Designing a nanobody against a DUF302 protein

The target is a DUF302 domain-containing protein from Pseudomonadota, possibly just one domain of it. The site spans strands and loops, mixing charged side chains with hydrophobic patches.

Target sequence: MTTTPDFTGLKAEVVKAIQGVIQQFQPMEFHLEADGAGGARIRFGPVSLGDPYVQRETWIGAHIPPLVPYADIYPVFVRGDLLRADEKALVVPMTRNHIFMEQPAVQVSLRSNRRDAIRETVSIKLLKVIHWVKSQ

Starting nanobody: QVQLQESGGGLVQAGGSLRLSCAASGSLSSINTVGWYRQAPGKQREFVAISYRRATDYAGSVKGRFTISRDNAKNTVYLQMNSLEPEDTAVYYCNVSSAWRQYWGQGTQVTVSA

The predicted pose of the binder on its target:
């Protein structure tokens, strides 16, 4: 990633969370839209896929709400054209036919029950979700 | 950069068939996903069909009636639409995508009369 994202209008904890995502994922591309309330929608990557999918990589998209670190990151989005190598349907709770930041998207609806906001950073949540996607 | 041009839309009676074509003006490689989406007036654009290599997926409402195909040598994507219903009335958009790039056509109108 060759440019610093524009954090104008974002709350300090939202900026901190996004900087953690950038450090963890080291994305080559990163897109950000402020939500008007101190949070942001982000879409970034590439992130590795491969088996069980035919595509080798994806972007990750999420809304980082103004109430992080106390808010869950839910749902998460990945490339809308995701296809399984075994030609079976995407596994619940993945659903196709969503739009995220103007991109066709698969929604991954994985809520963190009994969340520990100190331990489950935004980066950790996004890693958990992508790991789950890759294990299906 | 890929430019896409749809053709083959029109007016058809329920139960009829149409074949949409999408000509690409750039290099269409086997590593791109090809797809068809549609948008009825006042509705959000929705997924119809996608294909990457041998893998495909279809919206539940069109599965068994529509078939996506591509001819990389001709830089063309097709959508065969059979057993058309009035609910299939929409503007149909061709899409070519990779992990980061999305290319859309301008759309072709399909109207299915009762």
């Amino acid at each position: 990633m060759t440019t610093t994202p524009d954090f104008t209008g974002l709350k300090a904890e939202v900026v901190k969370a996004i900087q953690g995502v950038i450090q963890q994922f080291q994305p080559m591309e990163f897109h950000l839209e402020a939500d008007g309330a101190g949070g942001a929608r982000i879409r970034f990557g590439p992130v590795s896929l491969g088996d069980p999918y035919v595509q080798r990589e994806t972007w990750i998209g999420a809304h980082i709400p103004p109430l992080v670190p106390y808010a869950d990151i839910y749902p998460v989005f990945v490339r809308g054209d995701l296809l399984r190598a075994d030609e079976k349907a995407l596994v619940v709770p993945m659903t196709r036919n969503h739009i995220f930041m103007e991109q066709p998207a698969v929604q991954v609806s994985l809520r963190s029950n009994r969340r520990d906001a100190i331990r489950e950073t935004v980066s950790i949540k996004l890693l958990k979700v992508i790991h789950w996607v890759k294990s299906q | 950069q890929v430019q896409l041009q749809e053709s083959g839309g029109g007016l058809v009676q329920a139960g009829g068939s149409l074949r949409l074509s999408c000509a690409a003006s750039g290099s269409l490689s086997s590593i791109n996903t090809v797809g068809w989406y549609r948008q009825a007036p006042g509705k959000q654009r929705e997924f119809v069909a996608i294909s990457y290599r041998r893998a495909t997926d279809y919206a539940g409402s069109v599965k068994g009636r529509f078939t996506i195909s591509r001819d990389n040598a001709k830089n063309t994507v097709y959508l065969q639409m059979n057993s058309l219903e009035p609910e299939d009335t929409a503007v149909y958009y061709c899409n070519v995508s990779s992990a980061w790039r999305q290319y859309w056509g301008q759309g072709t109108q399909v109207t299915v009369s009762a």

Every structure and binding effect here is computed, and none is measured. Numbering runs sequentially along each chain.

Initially, the binder's CDR1 and CDR2 meet target Asp81, with CDR2 also reaching Leu83 and Arg96. CDR3 lies by target Trp59, and framework residues touch target Arg96, Asn97 and Pro104. Each mutant is compared with the baseline, the best design so far.

Binder Asn32 has no steady contact, Tyr52 rests on target Val54, and Ala55 touches target Leu83. Do Asn32Asp, Tyr52Leu and Ala55Tyr together give better predicted affinity?

Result: Yes, predicted affinity improves, and this becomes the baseline. In a shifted pose, Leu52 and Tyr55 both meet target Leu83, while Tyr55 also lies against target Arg96 and hydrogen-bonds to it. Asp32 makes no steady contact. The CDR2 packing may explain the gain, but no substitution is isolated.

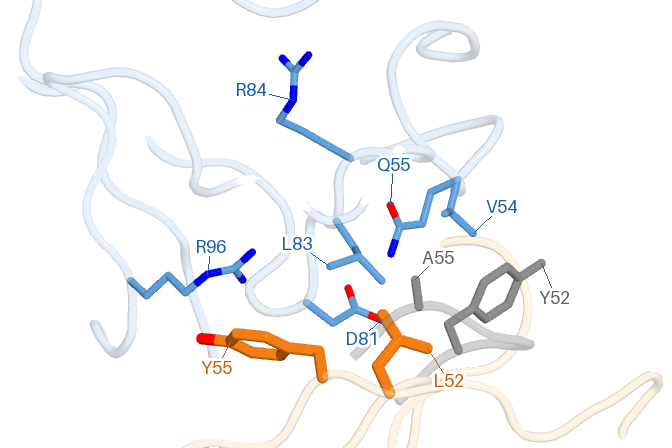
Tyr52Leu and Ala55Tyr, with old side chains gray and new ones orange, near target Val54, Leu83 and Arg96 in blue. Throughout, dashed lines are the polar contacts of just the one model drawn; the text follows the consensus of the predictions, so the two can differ.

Binder Leu52 now sits against target Leu83. If we swap in Leu52Gly, does the modelled hold change?

Result: Yes, the binder is predicted to lose hold. Gly52 has no steady contact, and binder Asp32 pairs with target Arg79 but nears the like-charged Asp81. Losing the side chain probably costs packing and loosens CDR2.

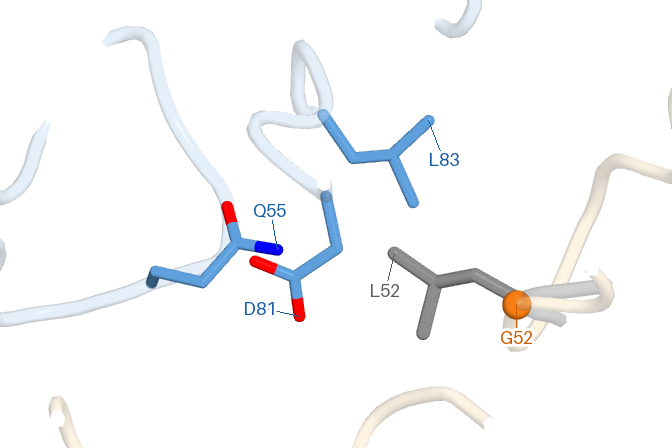
Leu52Gly beside target Gln55, Asp81 and Leu83.

In CDR3, binder Trp100 covers target Glu29, Gly45, Pro46, Glu57, Thr58 and Trp59. Is Trp100Val a weaker or stronger predicted partner?

Result: Far weaker, by prediction. The mutant cannot be placed reliably, so its contacts are unknown. A small, branched valine presumably cannot span the surface that the indole ring covers.

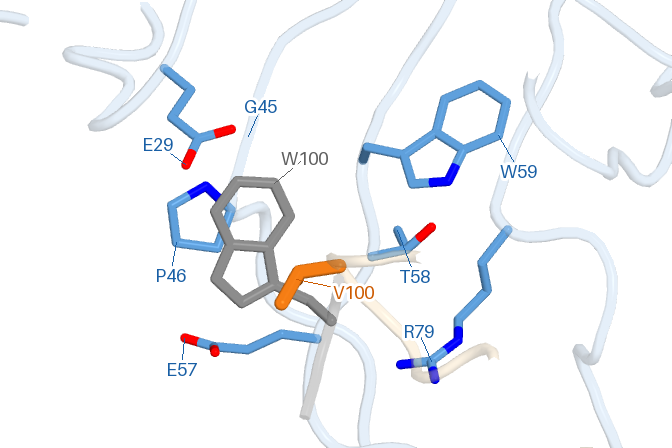
Trp100Val laid onto the baseline pose, near target Glu29, Pro46 and Trp59.

Trp100Phe puts a different aromatic ring at the same binder position, beside target Pro46 and Trp59. Does it improve computed affinity?

Result: No, computed affinity is poorer. Phe100 reaches target Glu29, Arg43, Phe44, Gly45, Pro46 and Trp59, but packing is lost elsewhere, including in CDR2. The penalty is milder than with valine, suggesting that a single ring partly replaces the indole.

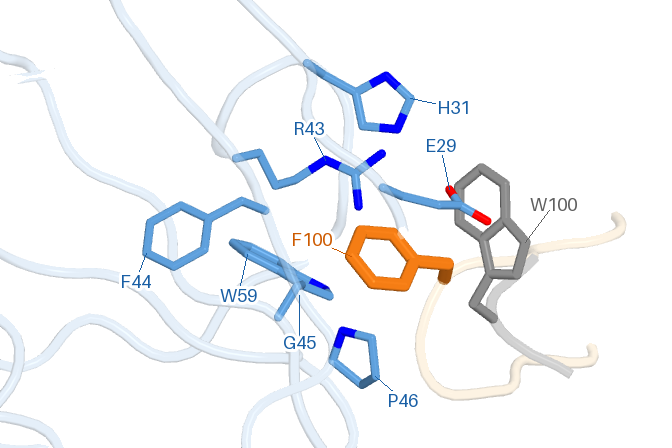
Trp100Phe near target Arg43, Phe44 and Trp59, with the old binder laid onto the new pose.

Binder Gln102, also in CDR3, hydrogen-bonds to target Trp59 and leans on Pro104. Does Gln102Val alter the predicted hold?

Result: Yes, the modelled hold weakens. Valine still touches target Pro104, although binder Asn95 no longer does. Its side chain cannot form a hydrogen bond, which is a likely cost.

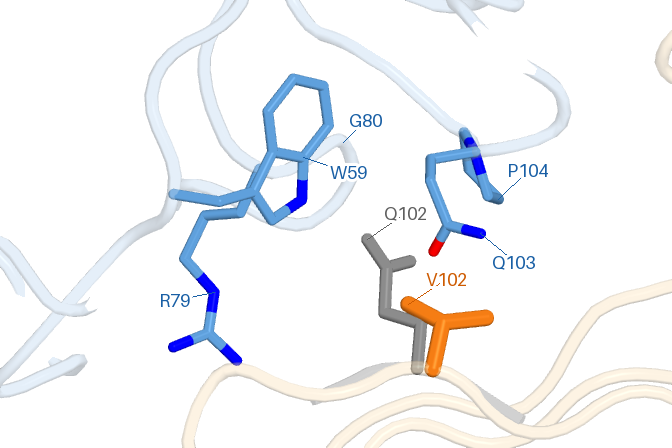
Gln102Val with target Trp59, Gln103 and Pro104.

Along CDR3, binder Ser97 and Gln102 hydrogen-bond to target Asp81 and Trp59 respectively, and Arg101 forms a salt bridge with target Glu29. Do Ser97Lys, Arg101Lys and Gln102Ser make a weaker or stronger predicted partner?

Result: Apparently neither, as computed binding is about equal, and the baseline stays. Lys97 lies against target Asp81, Lys101 keeps the salt bridge, and Ser102 hydrogen-bonds to target Gln103. The new polar contacts may replace the old, or opposing effects may cancel.

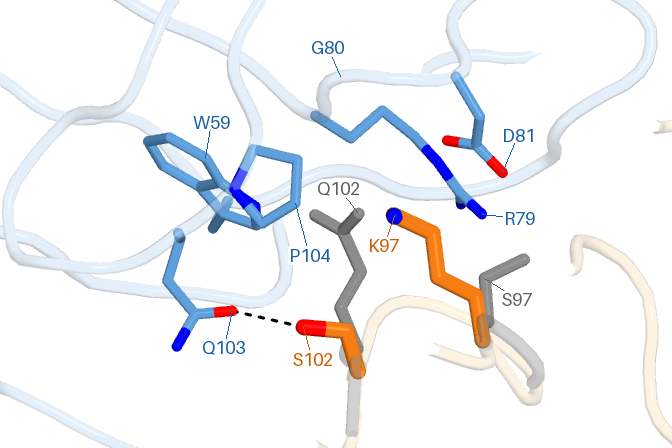
Gln102Ser and Ser97Lys near target Trp59, Asp81 and Gln103.

Binder Arg53 touches target Val54, Tyr55 engages target Leu83 and Arg96, and CDR3's Asn95 meets target Pro104. Do Arg53Tyr, Tyr55Phe and Asn95Leu raise predicted affinity?

Result: No, predicted affinity falls. Tyr53 and Leu95 keep the same partners, whereas Phe55, lacking a hydroxyl, retains only target Leu83. The lost hydrogen bond to target Arg96 may matter, though the other substitutions could contribute.

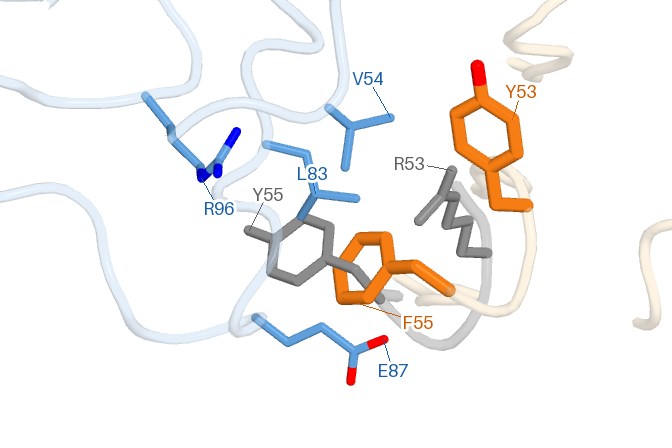
Tyr55Phe and Arg53Tyr with target Val54, Leu83 and Arg96.

In CDR2, binder Leu52 and Arg53 touch target Leu83 and Val54 respectively, while binder Arg54 pairs with target Glu87. With Leu52Ile, Arg53Pro and Arg54Lys, is the modelled hold any different?

Result: Yes, it is predicted to be much weaker. Ile52 meets target Asp81 and Leu83, Lys54 preserves the salt bridge, and Pro53 only grazes target Leu83. Binder Ile50 and Tyr55 each lose packing, perhaps because proline and a beta-branched neighbour distort the loop.

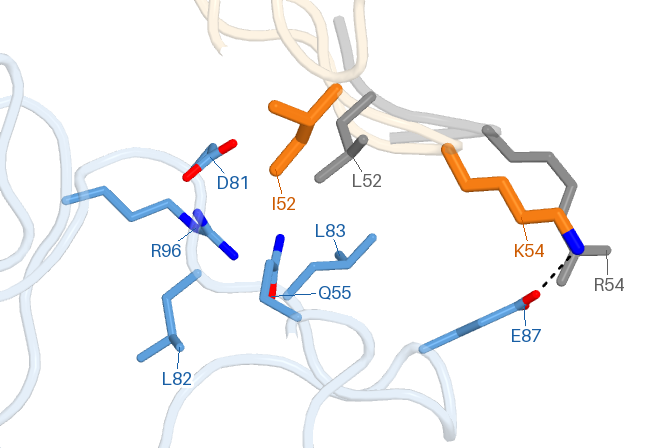
Leu52Ile and Arg54Lys near target Asp81, Leu83 and Glu87.

Binder Ala99, in CDR3, makes a backbone hydrogen bond with target Arg79. Is Ala99Leu expected to be a weaker or stronger partner?

Result: Stronger, the prediction suggests, and Leu99 joins the baseline. It fits against target Glu57, Thr58 and Arg79, plausibly using the carbon portions of these polar residues. The pose shifts: binder Phe47 regains its starting contacts with target Arg96 and Asn97, and binder Ile50 replaces Leu52 and Tyr55 on target Leu83. That rearrangement may also help.

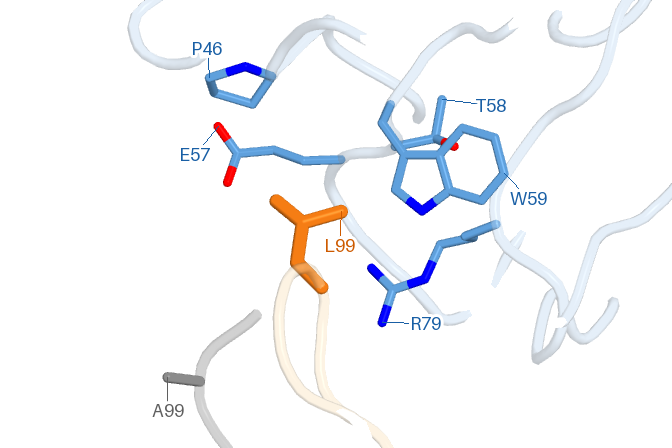
Ala99Leu near target Glu57, Thr58 and Arg79, with the old binder laid onto the new pose.

Binder Ile50 now rests on target Asp81 and Leu83, Leu52 touches target Val54, and Ser98 brushes target Arg79. Do Ile50Tyr, Leu52Ile and Ser98Asp give better computed affinity?

Result: No, computed affinity is far poorer, and no dependable pose emerges. Tyrosine might crowd the interface, but there are no contacts to show which substitution is responsible.

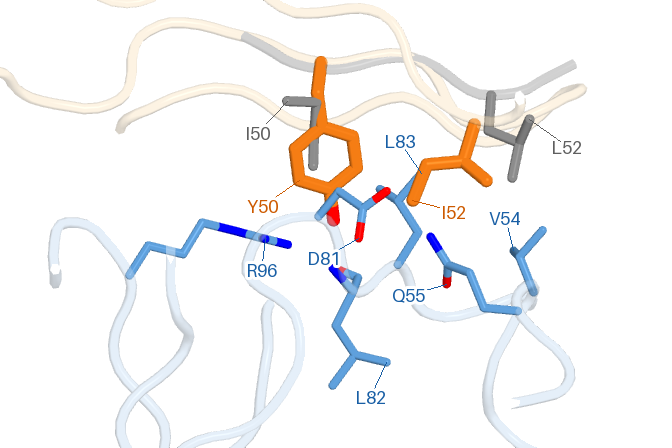
Ile50Tyr and Leu52Ile laid onto the baseline pose, near target Val54, Asp81 and Leu83.

Binder Leu52 remains against target Val54. If we swap in Leu52Pro, does the predicted hold change?

Result: Yes, the modelled binder loses hold. Pro52 meets target Leu83, which binder Ile50 gives up. Like glycine, proline lacks leucine's reach and has unusual backbone preferences, either of which could be the cause.

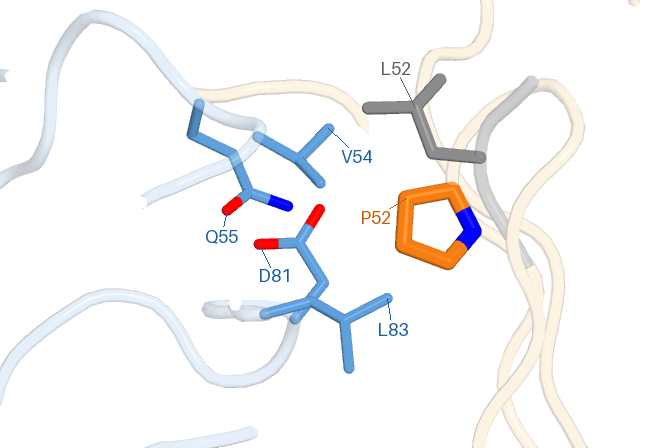
Leu52Pro with target Val54, Asp81 and Leu83.

In the current pose, binder Trp100 covers target Glu29, Arg43, Phe44, Gly45, Pro46 and Trp59. Is Trp100His a weaker or stronger modelled partner?

Result: Much weaker in the prediction, with no reliable placement. Histidine is aromatic but small and polar. Taken with valine and phenylalanine, it suggests that this patch prefers a broad, mostly nonpolar ring.

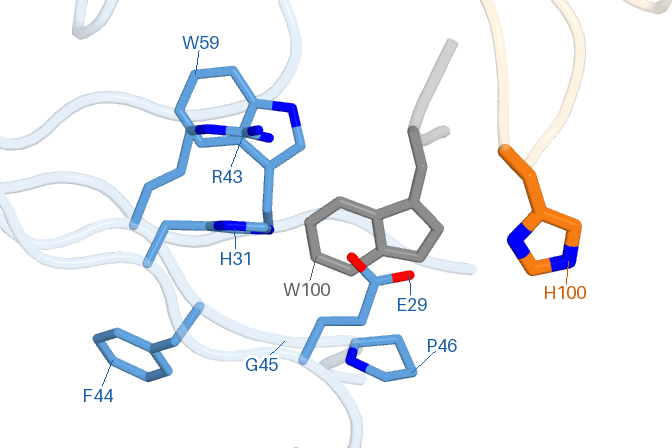
Trp100His laid onto the baseline pose, near target Arg43, Pro46 and Trp59.

Binder Tyr55 now lies against target Val54 and Ala85. Does Tyr55Trp improve predicted affinity?

Result: Yes, predicted affinity is better, and Trp55 enters the baseline. It keeps both contacts and adds a hydrogen bond to the backbone of target Ala85, while binder Ile50 gains target Arg96. The indole probably helps by combining a wide face with a well-placed donor.

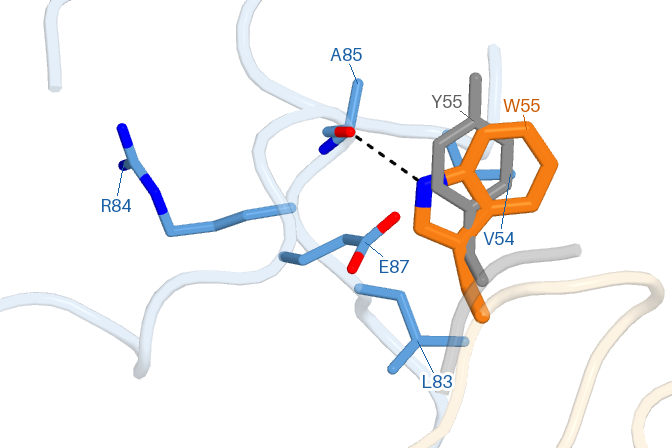
Tyr55Trp beside target Val54, Leu83 and Ala85.

Binder Leu52 touches target Val54, while binder Thr56 and Ser97 just skim target Leu83 and Asp81 respectively. Do Leu52Ile, Thr56Asp and Ser97Gly change the computed hold?

Result: Yes, the computed hold drops sharply. Ile52 moves onto target Asp81 and Leu83, and Asp56 and Gly97 make no lasting contact. Binder Ile50 leaves target Asp81, and Phe47 loses its backbone hydrogen bond with target Asn97. These indirect losses may matter, but cannot be assigned to one substitution.

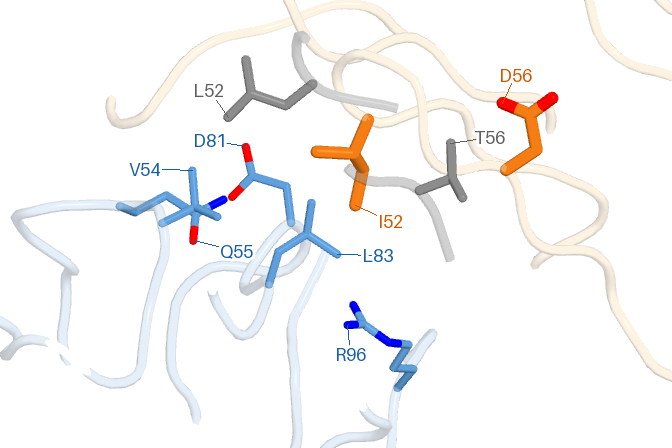
Leu52Ile and Thr56Asp near target Val54, Asp81 and Leu83.

Binder Ile50 sits among target Asp81, Leu83 and Arg96. Is Ile50Phe predicted to bind more weakly or more strongly?

Result: Far more weakly, as modelled. Phe50 keeps the same neighbours, but binder Trp55 loses target Ala85, and binder Asp57 stops packing against target Arg96. Despite some new contacts elsewhere, the bulkier ring seems to unsettle the fit of CDR2.

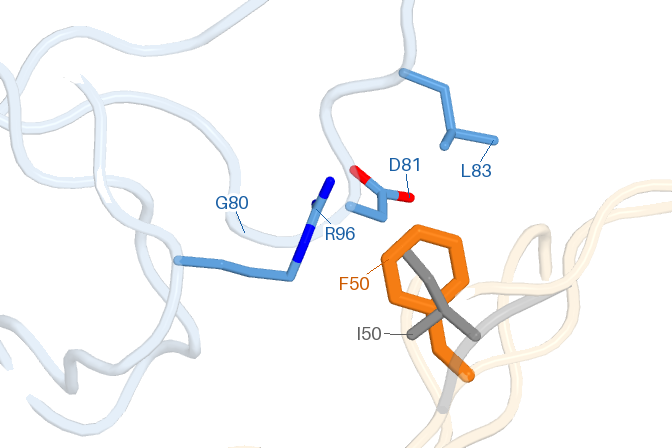
Ile50Phe among target Asp81, Leu83 and Arg96.

Binder Asp57, in CDR2, lies against target Arg96 and forms a salt bridge with it. Does Asp57Glu give better expected affinity?

Result: No, expected affinity is poorer. The bridge survives without the packing, and binder Arg54 loses its own bridge to target Glu87. With the charge unchanged, the extra length is the likely problem.

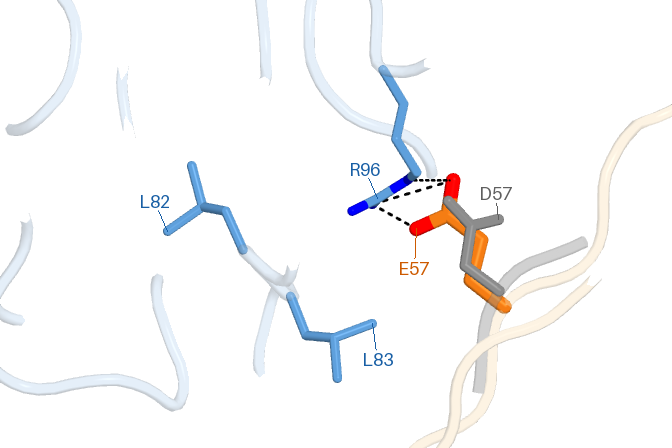
Asp57Glu with target Leu82, Leu83 and Arg96.

Binder Ser98, in CDR3, makes only glancing contact with target Arg79. If we swap in Ser98Pro, is the predicted hold different?

Result: Yes, it is predicted to weaken greatly. Pro98 has no steady contact, the pose shifts, and binder Phe47 and Ile50 lose their packing on target Arg96 and Leu83 respectively. Proline may constrain the backbone that positions binder Leu99 and Trp100.

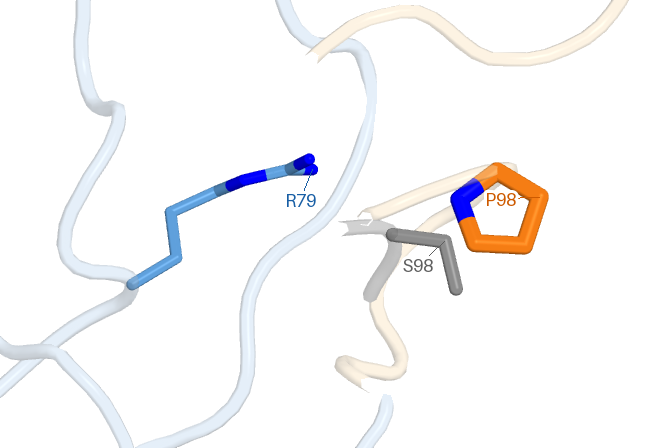
Ser98Pro beside target Arg79.

The best design overall carries Asn32Asp, Tyr52Leu, Ala55Trp (by way of tyrosine) and Ala99Leu. It is predicted to bind far better than the start, with a confidently modelled interface.

Final sequence: QVQLQESGGGLVQAGGSLRLSCAASGSLSSIDTVGWYRQAPGKQREFVAISLRRWTDYAGSVKGRFTISRDNAKNTVYLQMNSLEPEDTAVYYCNVSSLWRQYWGQGTQVTVSA

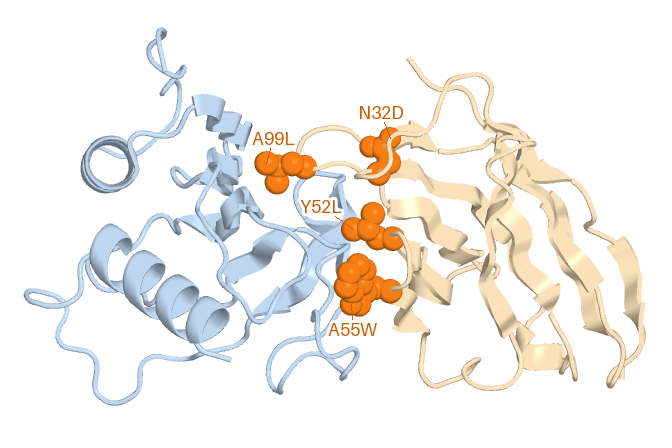
The final complex, with the target pale blue, the binder pale orange and side chains that differ from the start as orange spheres.

In the binder's CDR3, the predictions favor tryptophan at 100 over the patch around target Pro46 and Trp59, and leucine at 99 against target Glu57, Thr58 and Arg79. At binder position 102, polar glutamine fares better than valine.

In CDR2, they favor isoleucine at 50 on target Asp81, Leu83 and Arg96, leucine at 52 on target Val54, tryptophan at 55 bonding to target Ala85, and a short acidic side chain at 57 for target Arg96. Binder Arg54 pairs with target Glu87, while binder Thr33, Tyr37, Phe47 and Trp104 supply contacts that no substitution tests.

The predictions argue against shrinking binder Trp100, placing an aromatic ring at 50, lengthening Asp57, or putting glycine at 52 or proline at 52 or 98. Ile52 and Pro53 also deserve caution, although they appear only in combinations. Even a position that hardly meets the target can matter, probably by setting the shape of its loop.